# An antibody interface on the UPF0102 protein DEQ75_02000

The target is DEQ75_02000, a UPF0102 protein from Pseudomonadota, and the sequence used may represent a single domain of it. Its site spans several strands, part of a helix and the adjoining loops. The binder is an antibody Fv of 237 residues. All structures and outcomes here are computed rather than measured, and they may be mistaken.

Target sequence: MTKSRKKAEWNGRMAEHLVALFYRIRGYRLLHRRYRCHGGEIDLIMTRRSTFAFIEVKWRARADTPLDAVLPGPRQRRRIRAAASHFLAGIGMMEPVCRFDIVILSGWLNWLIYADTD

Starting design: VH: QVHLVQSGSELKKPGASVKVSCKASGYTITRGAIKWVRQAPGQGLEWMGWIFEAIDGQAYAQGFTGRFVFSLDTSVDTAFLEISSLKTEDTGIYYCATIPIDPDSDSDEDLEEREVWGRGTLVTVSS VL: QSVLTQPPSASGTPGQSVNISCSGSSSNIGAGDVYWYQQLPGTAPKLLIYRNNNRPSGVPDRFSGSKSDTSASLAISGLRSEDEADYYCATSDKSLKAWLFGGGTKLTVL

A model of the two together, with the target as the first chain:
């Protein structure tokens, strides 16, 4: 593994930790980290009151990388929703209030949070 | 390793109240929704509802919205079902069940495979 | 009267195959996933099939589930005397906003 790749992997893991901490400060509790199923995966699953937040964390190593290169496309968005459905079914929840967030970090202090309008 | 330990059998008269307990062992009770299921003698399973501390939420099935109250005491990892104004038709076995959530689990196991049930509490309401 | 309809009983001899049906509607089986539970005499229910056709670890592959439209079926091949139990289908219902159990099927192995 190259030095650049090792740094990118470390930054990705730390980004997930920091995003979880950011949401905890805003009153969210962590339910699951890196949930995987046959149809998809989700980086963080967190809750506040009656809301489930399904959070995808993206690390943008270079500030000039276009946002559309890091945002999930239609296929990936469907996979995130499938994983959320599997998780909710697995814990026996029926039609809770859900939000789907994409958090993009372009450095440890540069955060962009996108709520999926779908 | 994860267990739900339910309180012992209860014999009550109509009009009384009963409080059934469901204690989590090897697991923190706030880490999963607690579901309650009734089974009258010789009858099938009846979903009563759930309580889930993590989302500050609960729901009751139709028919269980009055005399039935779910609660939690997280200091002793115990869920409770309280039934007031007992009727003879409340006679049955009351189960608690949950699917534990471990936020740091990296298991390939689907969540449903972790489902655990208590052994049930028999409540008999008789004149 | 269960919203999910199962035959009240089923029977077979050791080695035979048996199917247990579960009939519902577009608001439950047609909209969600089906689960099956086994309840041995005097015990709590145990998950047998989840999300239509998945087996938990430790459930033999002679148990299988399927779903089509608003109906589901539990198939048990190679019947054994220890399969004698009550079997329940279960699913969520979007209209009722509730979890439902079928009425149950008592399986007798002769």

Binder residues carry the prefix H: or L: for the heavy or light chain, while target residues have none. Numbering is sequential along each chain. Each step is compared with the baseline, the best design up to that point.

At the start, CDR-H3 lies against Leu31, Phe87 and Ile91 and forms salt bridges with Arg33 and Arg36. CDR-H2 covers Met93, and the light chain reaches His86 and Met94.

## CDR-H3 and the light-chain contact at His86

With H:D108F/H:D110T, the first step, the binder likely ranks above the starting design. Neither aspartate has a lasting target contact. H:Phe108 now rests against Arg36, Cys37 and His38, whereas H:Thr110 remains unengaged. The gain could come from the new packing or from removing charge from a very acidic loop, and the paired edits cannot be separated. Both are carried forward.

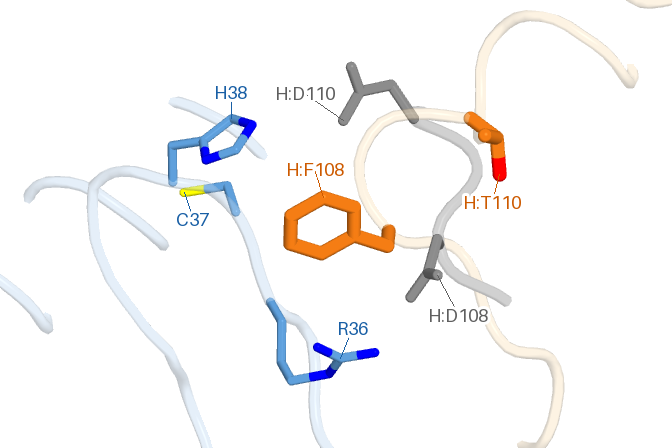
H:D108F/H:D110T beside Arg36, Cys37 and His38, with old side chains in gray, new ones in orange and target residues in blue. Dashes in these pictures mark polar contacts in a single prediction; the discussion ignores those that don't recur across predictions.

In step 2, the predicted affinity conferred by H:S105E/H:F108D/H:E109D trails that of the baseline by a wide margin. H:Glu105, like the serine before it, only grazes the target, and H:Asp108 gives up the ring's packing. H:Asp109 still meets Cys37 and His86 but loses the glutamate's packing on His38 and its hydrogen bond to that backbone. Shorter reach and added negative charge may both contribute.

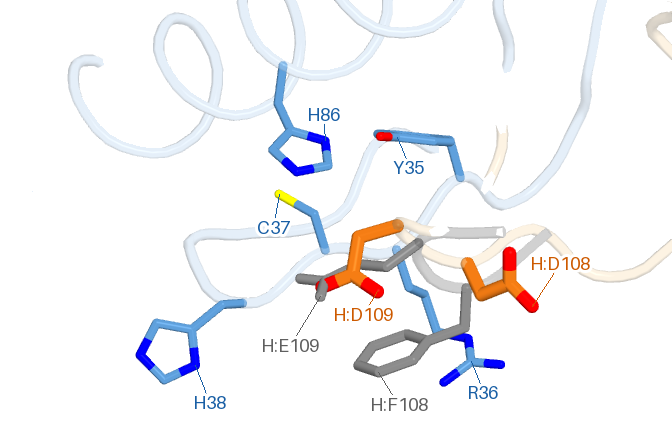
H:E109D/H:F108D with Tyr35, Arg36, Cys37, His38 and His86.

Step 3 evaluates L:R51Y for its effect on binding, and the prediction is strongly unfavorable. In the baseline, L:Arg51 of CDR-L2 lies against His86 and hydrogen-bonds to both its side chain and its backbone. The variant cannot be placed reliably on the target, so its contacts are unknown. A rigid phenol probably cannot reproduce the bonding of a flexible side chain with several donors.

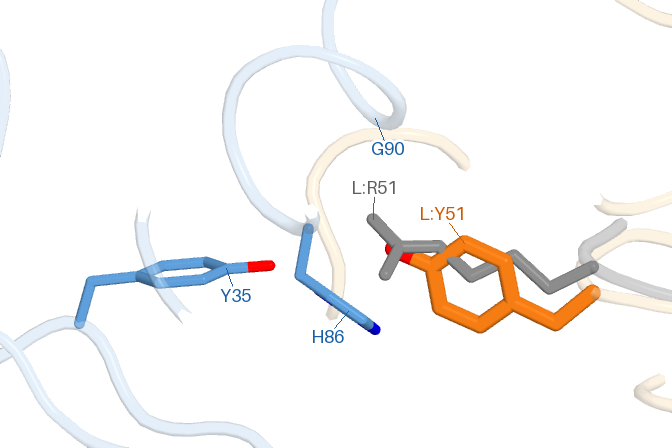
L:R51Y laid onto the earlier design's pose, near Tyr35, His86 and Gly90.

Once H:I99V is introduced in step 4, the Fv is expected to become a tighter binder. Both isoleucine and valine merely brush Gly90 and Ile91, so the direct contacts do not explain the gain. Elsewhere, H:Leu111 gains packing on Gly90 and L:Lys97 loses its packing on Glu95. Removing a methyl group may let CDR-H3 settle against the helix. The valine joins the baseline.

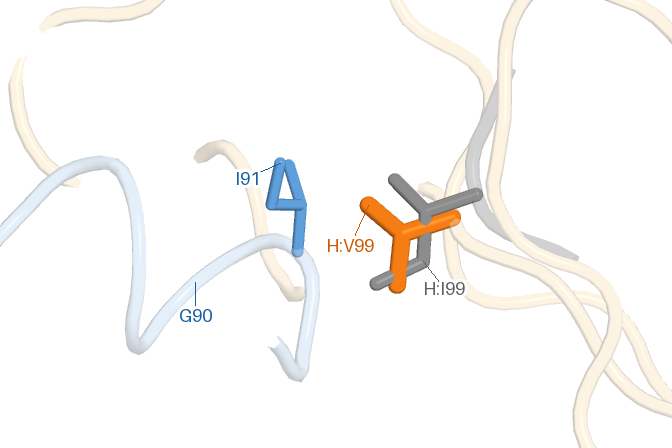
H:I99V beside Gly90 and Ile91.

For step 5, modeling suggests that upon H:D106W/H:F108Y/L:R51Q the binder loses much of its affinity. H:Trp106 lies against Arg33 and Arg34 but forfeits the aspartate's salt bridge to Arg36. H:Tyr108 retains only Arg36, and L:Gln51 touches His86 without the arginine's hydrogen bonds. H:Glu109 also releases Cys37 and His38. The loss of polar contacts is a plausible cause, though no single edit can be blamed.

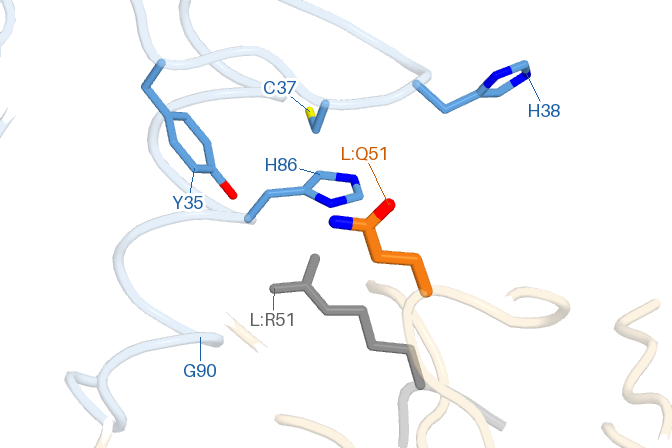
L:R51Q with Tyr35, Cys37, His38, His86 and Gly90.

## The hydrophobic patch around Phe87 and Ile91

With H:L111F, in step 6, the binder likely ranks below the baseline. The leucine in CDR-H3 sits on Phe87, Gly90 and Ile91. Phenylalanine keeps these partners and adds His32 and Tyr35, while H:Phe108 loses His38. The larger ring may displace the surrounding loop, so that wider contact brings a poorer fit.

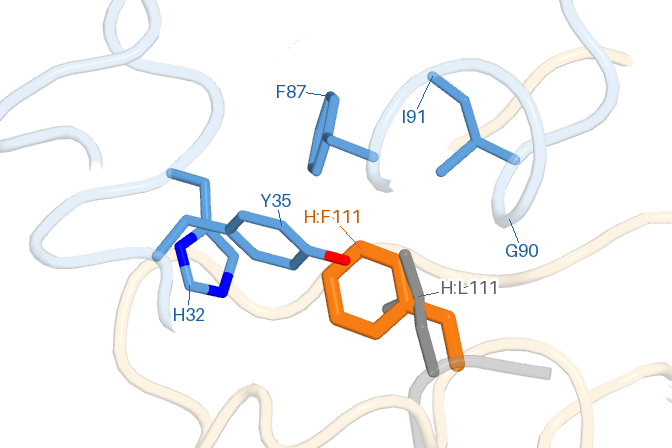
H:L111F among His32, Tyr35, Phe87, Gly90 and Ile91.

In step 7, the computed affinity conferred by H:I101Y/H:F108L/H:E109M falls far short of the baseline's. The variant has no dependable pose, leaving only the old contacts to interpret. H:Ile101 occupies a nonpolar patch formed by Leu31, Phe87 and Ile91, where tyrosine may be too bulky. Leucine replaces the ring that lies along Arg36 to His38, and methionine is ill suited to the hydrogen bond that H:Glu109 makes with the His38 backbone.

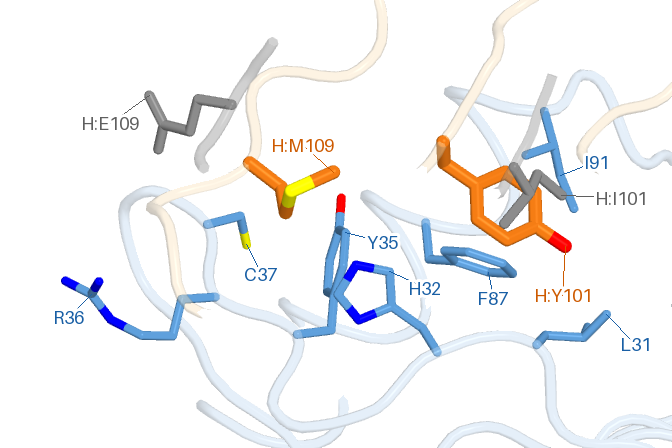
H:E109M/H:I101Y with Leu31, His32, Tyr35, Arg36, Cys37, Phe87 and Ile91.

Step 8 evaluates H:I101L/H:P103Q, and the predicted effect on binding is strongly unfavorable. H:Leu101 meets the same residues as the isoleucine. H:Gln103 keeps the proline's packing on Leu30 and its main-chain hydrogen bond with Arg33, and adds a bond to the Leu30 backbone. Farther along, however, H:Glu109 detaches from Cys37 and His38. Proline and β-branched isoleucine both restrict the backbone, so replacing them may alter the loop's shape.

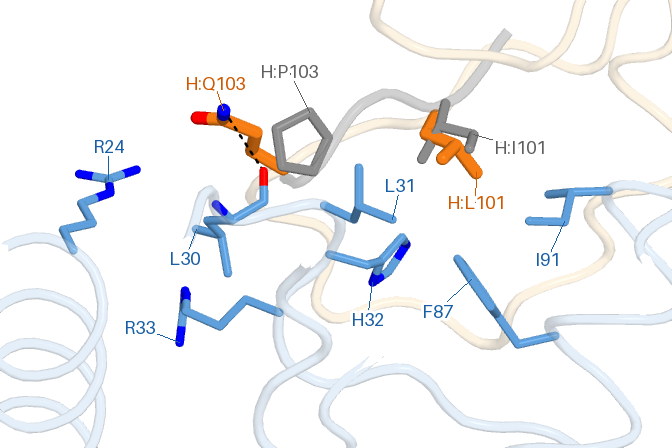
H:P103Q/H:I101L with Arg24, Leu30 to Arg33, Phe87 and Ile91.

Once H:I101L/H:E109L is introduced in step 9, the Fv is predicted to become a much weaker binder. H:Leu101 again preserves its partners, but H:Leu109 only skims Arg36, abandoning Cys37, His38 and His86. H:Phe52 also loses Leu31, and H:Phe108 loses His38. This step and the previous one share both H:Leu101 and the loss of the glutamate's hold on His38, so either could be responsible.

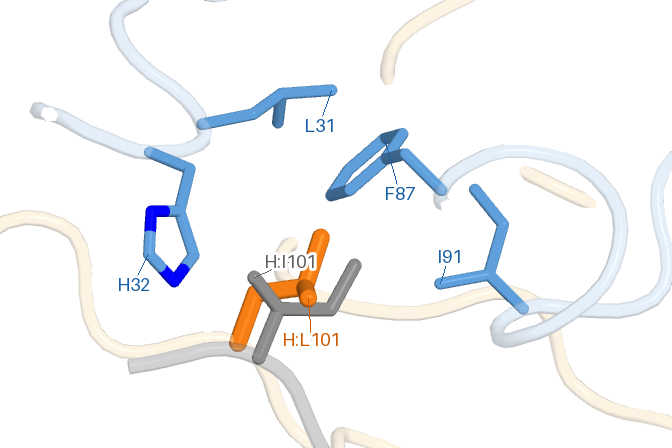
H:I101L beside Leu31, His32, Phe87 and Ile91.

## The Met93 loop and the edge from His32 to His38

For step 10, modeling suggests that upon H:W50Y/H:I55H/L:W99F the binder gains affinity. In CDR-H2, H:Trp50 packs only against Met93, whereas H:Tyr50 also reaches Met94 and hydrogen-bonds to its backbone. In CDR-L3, L:Phe99 settles on Met94, which the tryptophan scarcely reaches. H:His55 gives up the isoleucine's contacts with Thr47, Ser50 and Phe52 and just brushes Arg49. Smaller aromatics may fit the methionines more closely, although no edit is isolated here. All three enter the baseline.

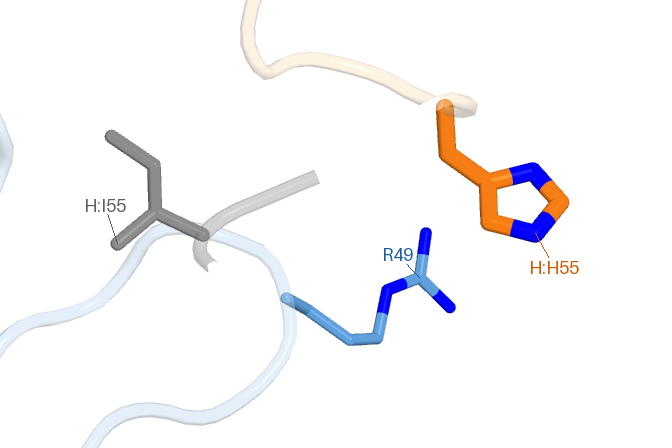
H:I55H near Arg49, with the old binder laid onto the new pose.

With H:Y50F/H:F108Y/L:R51L, in step 11, the binder likely ranks far below the baseline. Lacking the hydroxyl, H:Phe50 keeps Met93 but loses Met94. H:Tyr108 again contacts only Arg36, and L:Leu51 touches His86 without hydrogen bonding. New contacts from H:His55 to Thr47 and Ser50 apparently do not compensate.

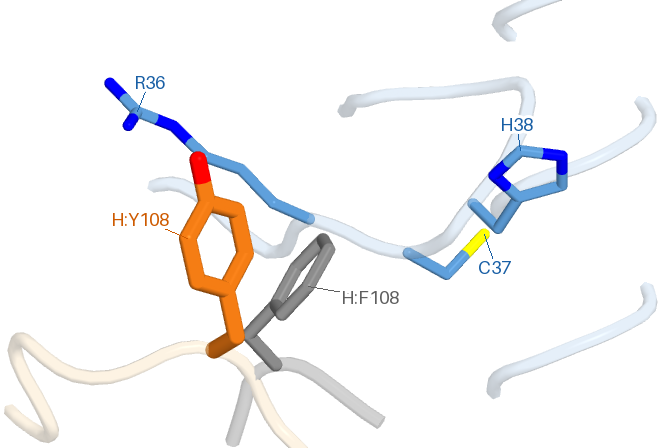
H:F108Y beside Arg36, Cys37 and His38.

In step 12, the modeled affinity conferred by H:F52I/H:S107Q trails that of the baseline. H:Phe52 spans the target's Leu31, Thr47, Phe52 and Met93. Isoleucine loses Leu31 and Thr47, although its backbone bonds to Arg29. H:Ser107 hydrogen-bonds to His32 and nestles against it and Tyr35, while glutamine finds no stable partner. The first position may need a broad side chain and the second a small one.

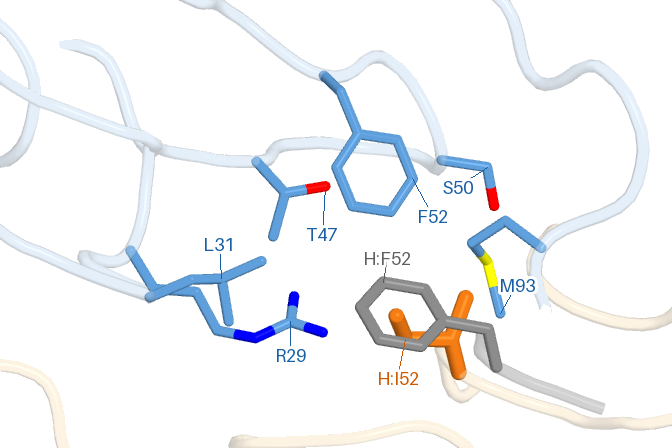
H:F52I with the target's Arg29, Leu31, Thr47, Ser50, Phe52 and Met93.

Step 13 evaluates H:Y50L/H:G57F/H:S107N, and the prediction for binding is unfavorable. H:Leu50 only grazes Gly92 and Met93, and both it and L:Phe99 lose Met94. H:Asn107, like glutamine, fails to keep the serine's contacts. H:Phe57 adds packing on Ser50, Met93 and Pro96 where glycine offers almost none, but this seems insufficient to offset the losses.

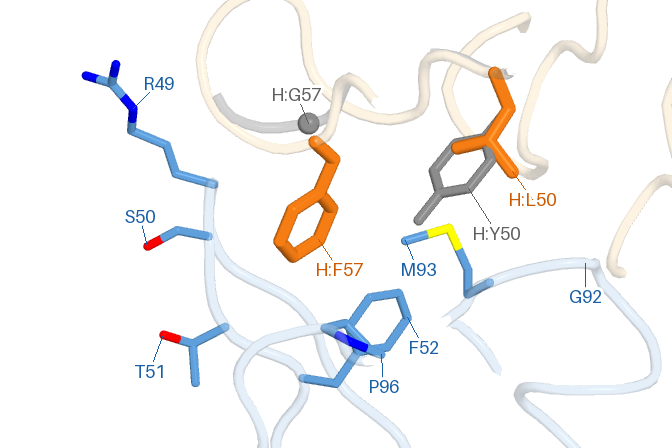
H:G57F/H:Y50L with the target's Arg49 to Phe52, Gly92, Met93 and Pro96.

Once H:F108G is introduced in step 14, the Fv is expected to bind about as tightly as before. The ring's packing on Arg36, Cys37 and His38 disappears, and glycine instead forms a main-chain hydrogen bond with Arg36. The backbones of H:Asp102 and H:Pro103 gain bonds to His32, while H:Ser107 loses its bond to His32 and H:Glu109 its bond to His86. The ring thus appears dispensable, which suggests that the first step may owe something to aspartate removal. The baseline keeps phenylalanine.

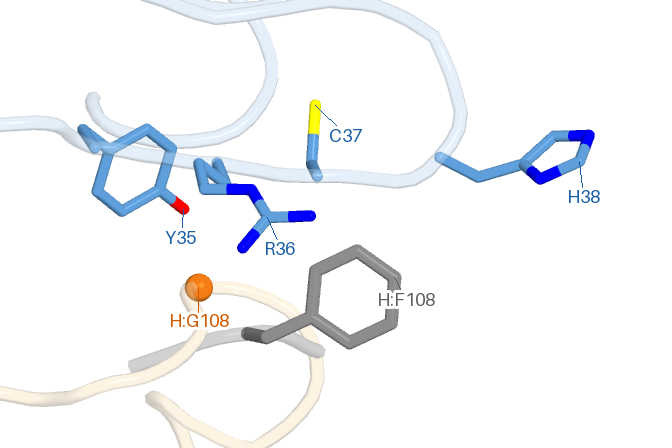
H:F108G beside Tyr35, Arg36, Cys37 and His38.

For step 15, modeling suggests that upon H:Y50L/L:F99W the binder suffers a large loss of affinity. No trustworthy pose emerges. Both replaced residues lie against Met94 in the baseline, and leucine cannot supply the tyrosine's hydrogen bond, so a disrupted fit around this methionine is a reasonable inference.

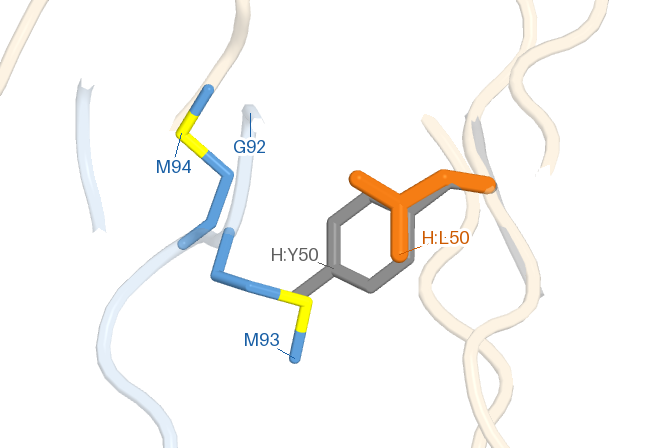
H:Y50L laid onto the earlier design's pose, near Gly92, Met93 and Met94.

With H:Y50W/H:V99I, in step 16, the binder likely ranks far below the baseline. Both edits restore starting residues. H:Trp50 retains Met93 but loses the packing and hydrogen bond at Met94. H:Ile99 contacts Ile91 as the valine now does, while H:Leu111 loses that residue. The result agrees with steps 4 and 10 without showing how the cost is divided.

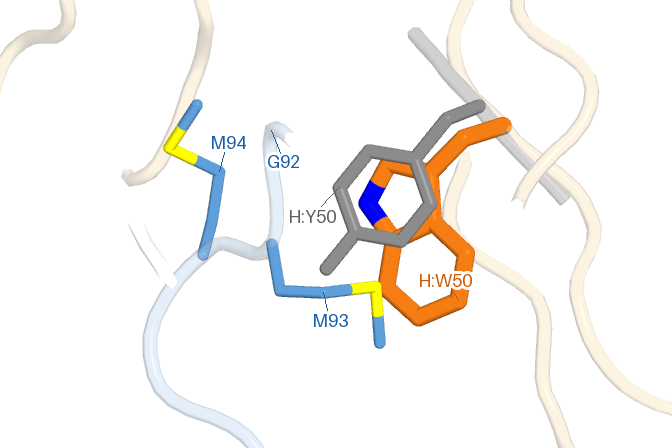
H:Y50W beside Gly92, Met93 and Met94.

## The whole interface

The best design is the baseline from step 10, which carries H:W50Y/H:I55H/H:I99V/H:D108F/H:D110T/L:W99F. It is predicted to bind far better than the starting design, and its interface is modeled with confidence.

Final design: VH: QVHLVQSGSELKKPGASVKVSCKASGYTITRGAIKWVRQAPGQGLEWMGYIFEAHDGQAYAQGFTGRFVFSLDTSVDTAFLEISSLKTEDTGIYYCATVPIDPDSDSFETLEEREVWGRGTLVTVSS VL: QSVLTQPPSASGTPGQSVNISCSGSSSNIGAGDVYWYQQLPGTAPKLLIYRNNNRPSGVPDRFSGSKSDTSASLAISGLRSEDEADYYCATSDKSLKAFLFGGGTKLTVL

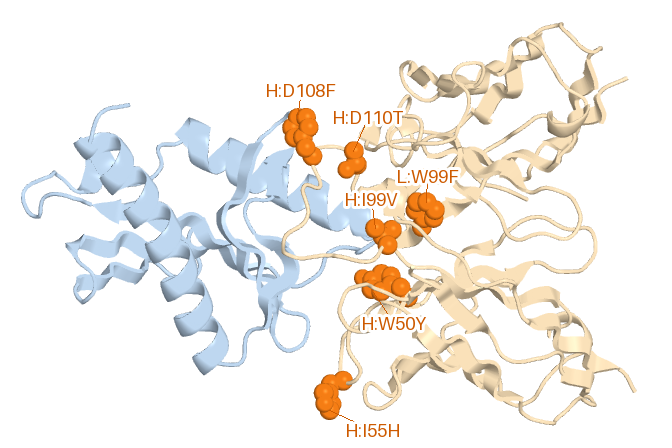
The whole final complex, with the target in pale blue, the binder in pale orange and the side chains that differ from the start as orange spheres.

On the hydrophobic patch of Leu31, Phe87, Gly90 and Ile91, the predictions favor compact aliphatic side chains: H:Val99, H:Ile101 and H:Leu111. Single edits argue against extra bulk at H:Val99 and H:Leu111. Around Met93 and Met94 they favor the moderately sized aromatics H:Tyr50, H:Phe52 and L:Phe99, with the tyrosine bonding to the target backbone, although this evidence comes from combined edits.

Among polar contacts, the predictions favor L:Arg51 at His86 and, less directly, the reach of H:Glu109 toward His38 and the small hydroxyl side chain of H:Ser107 at His32. The best design also retains H:Pro103 and the salt bridges from H:Glu53, H:Asp104 and H:Asp106 to Arg29, Arg33 and Arg36, none of them tested alone. H:Phe108 can give way to glycine, whereas aspartate and tyrosine there appear only in poorer designs. The changes to avoid, on these predictions, are those that crowd the helix or exchange a well-placed hydrogen bond or salt bridge for packing alone.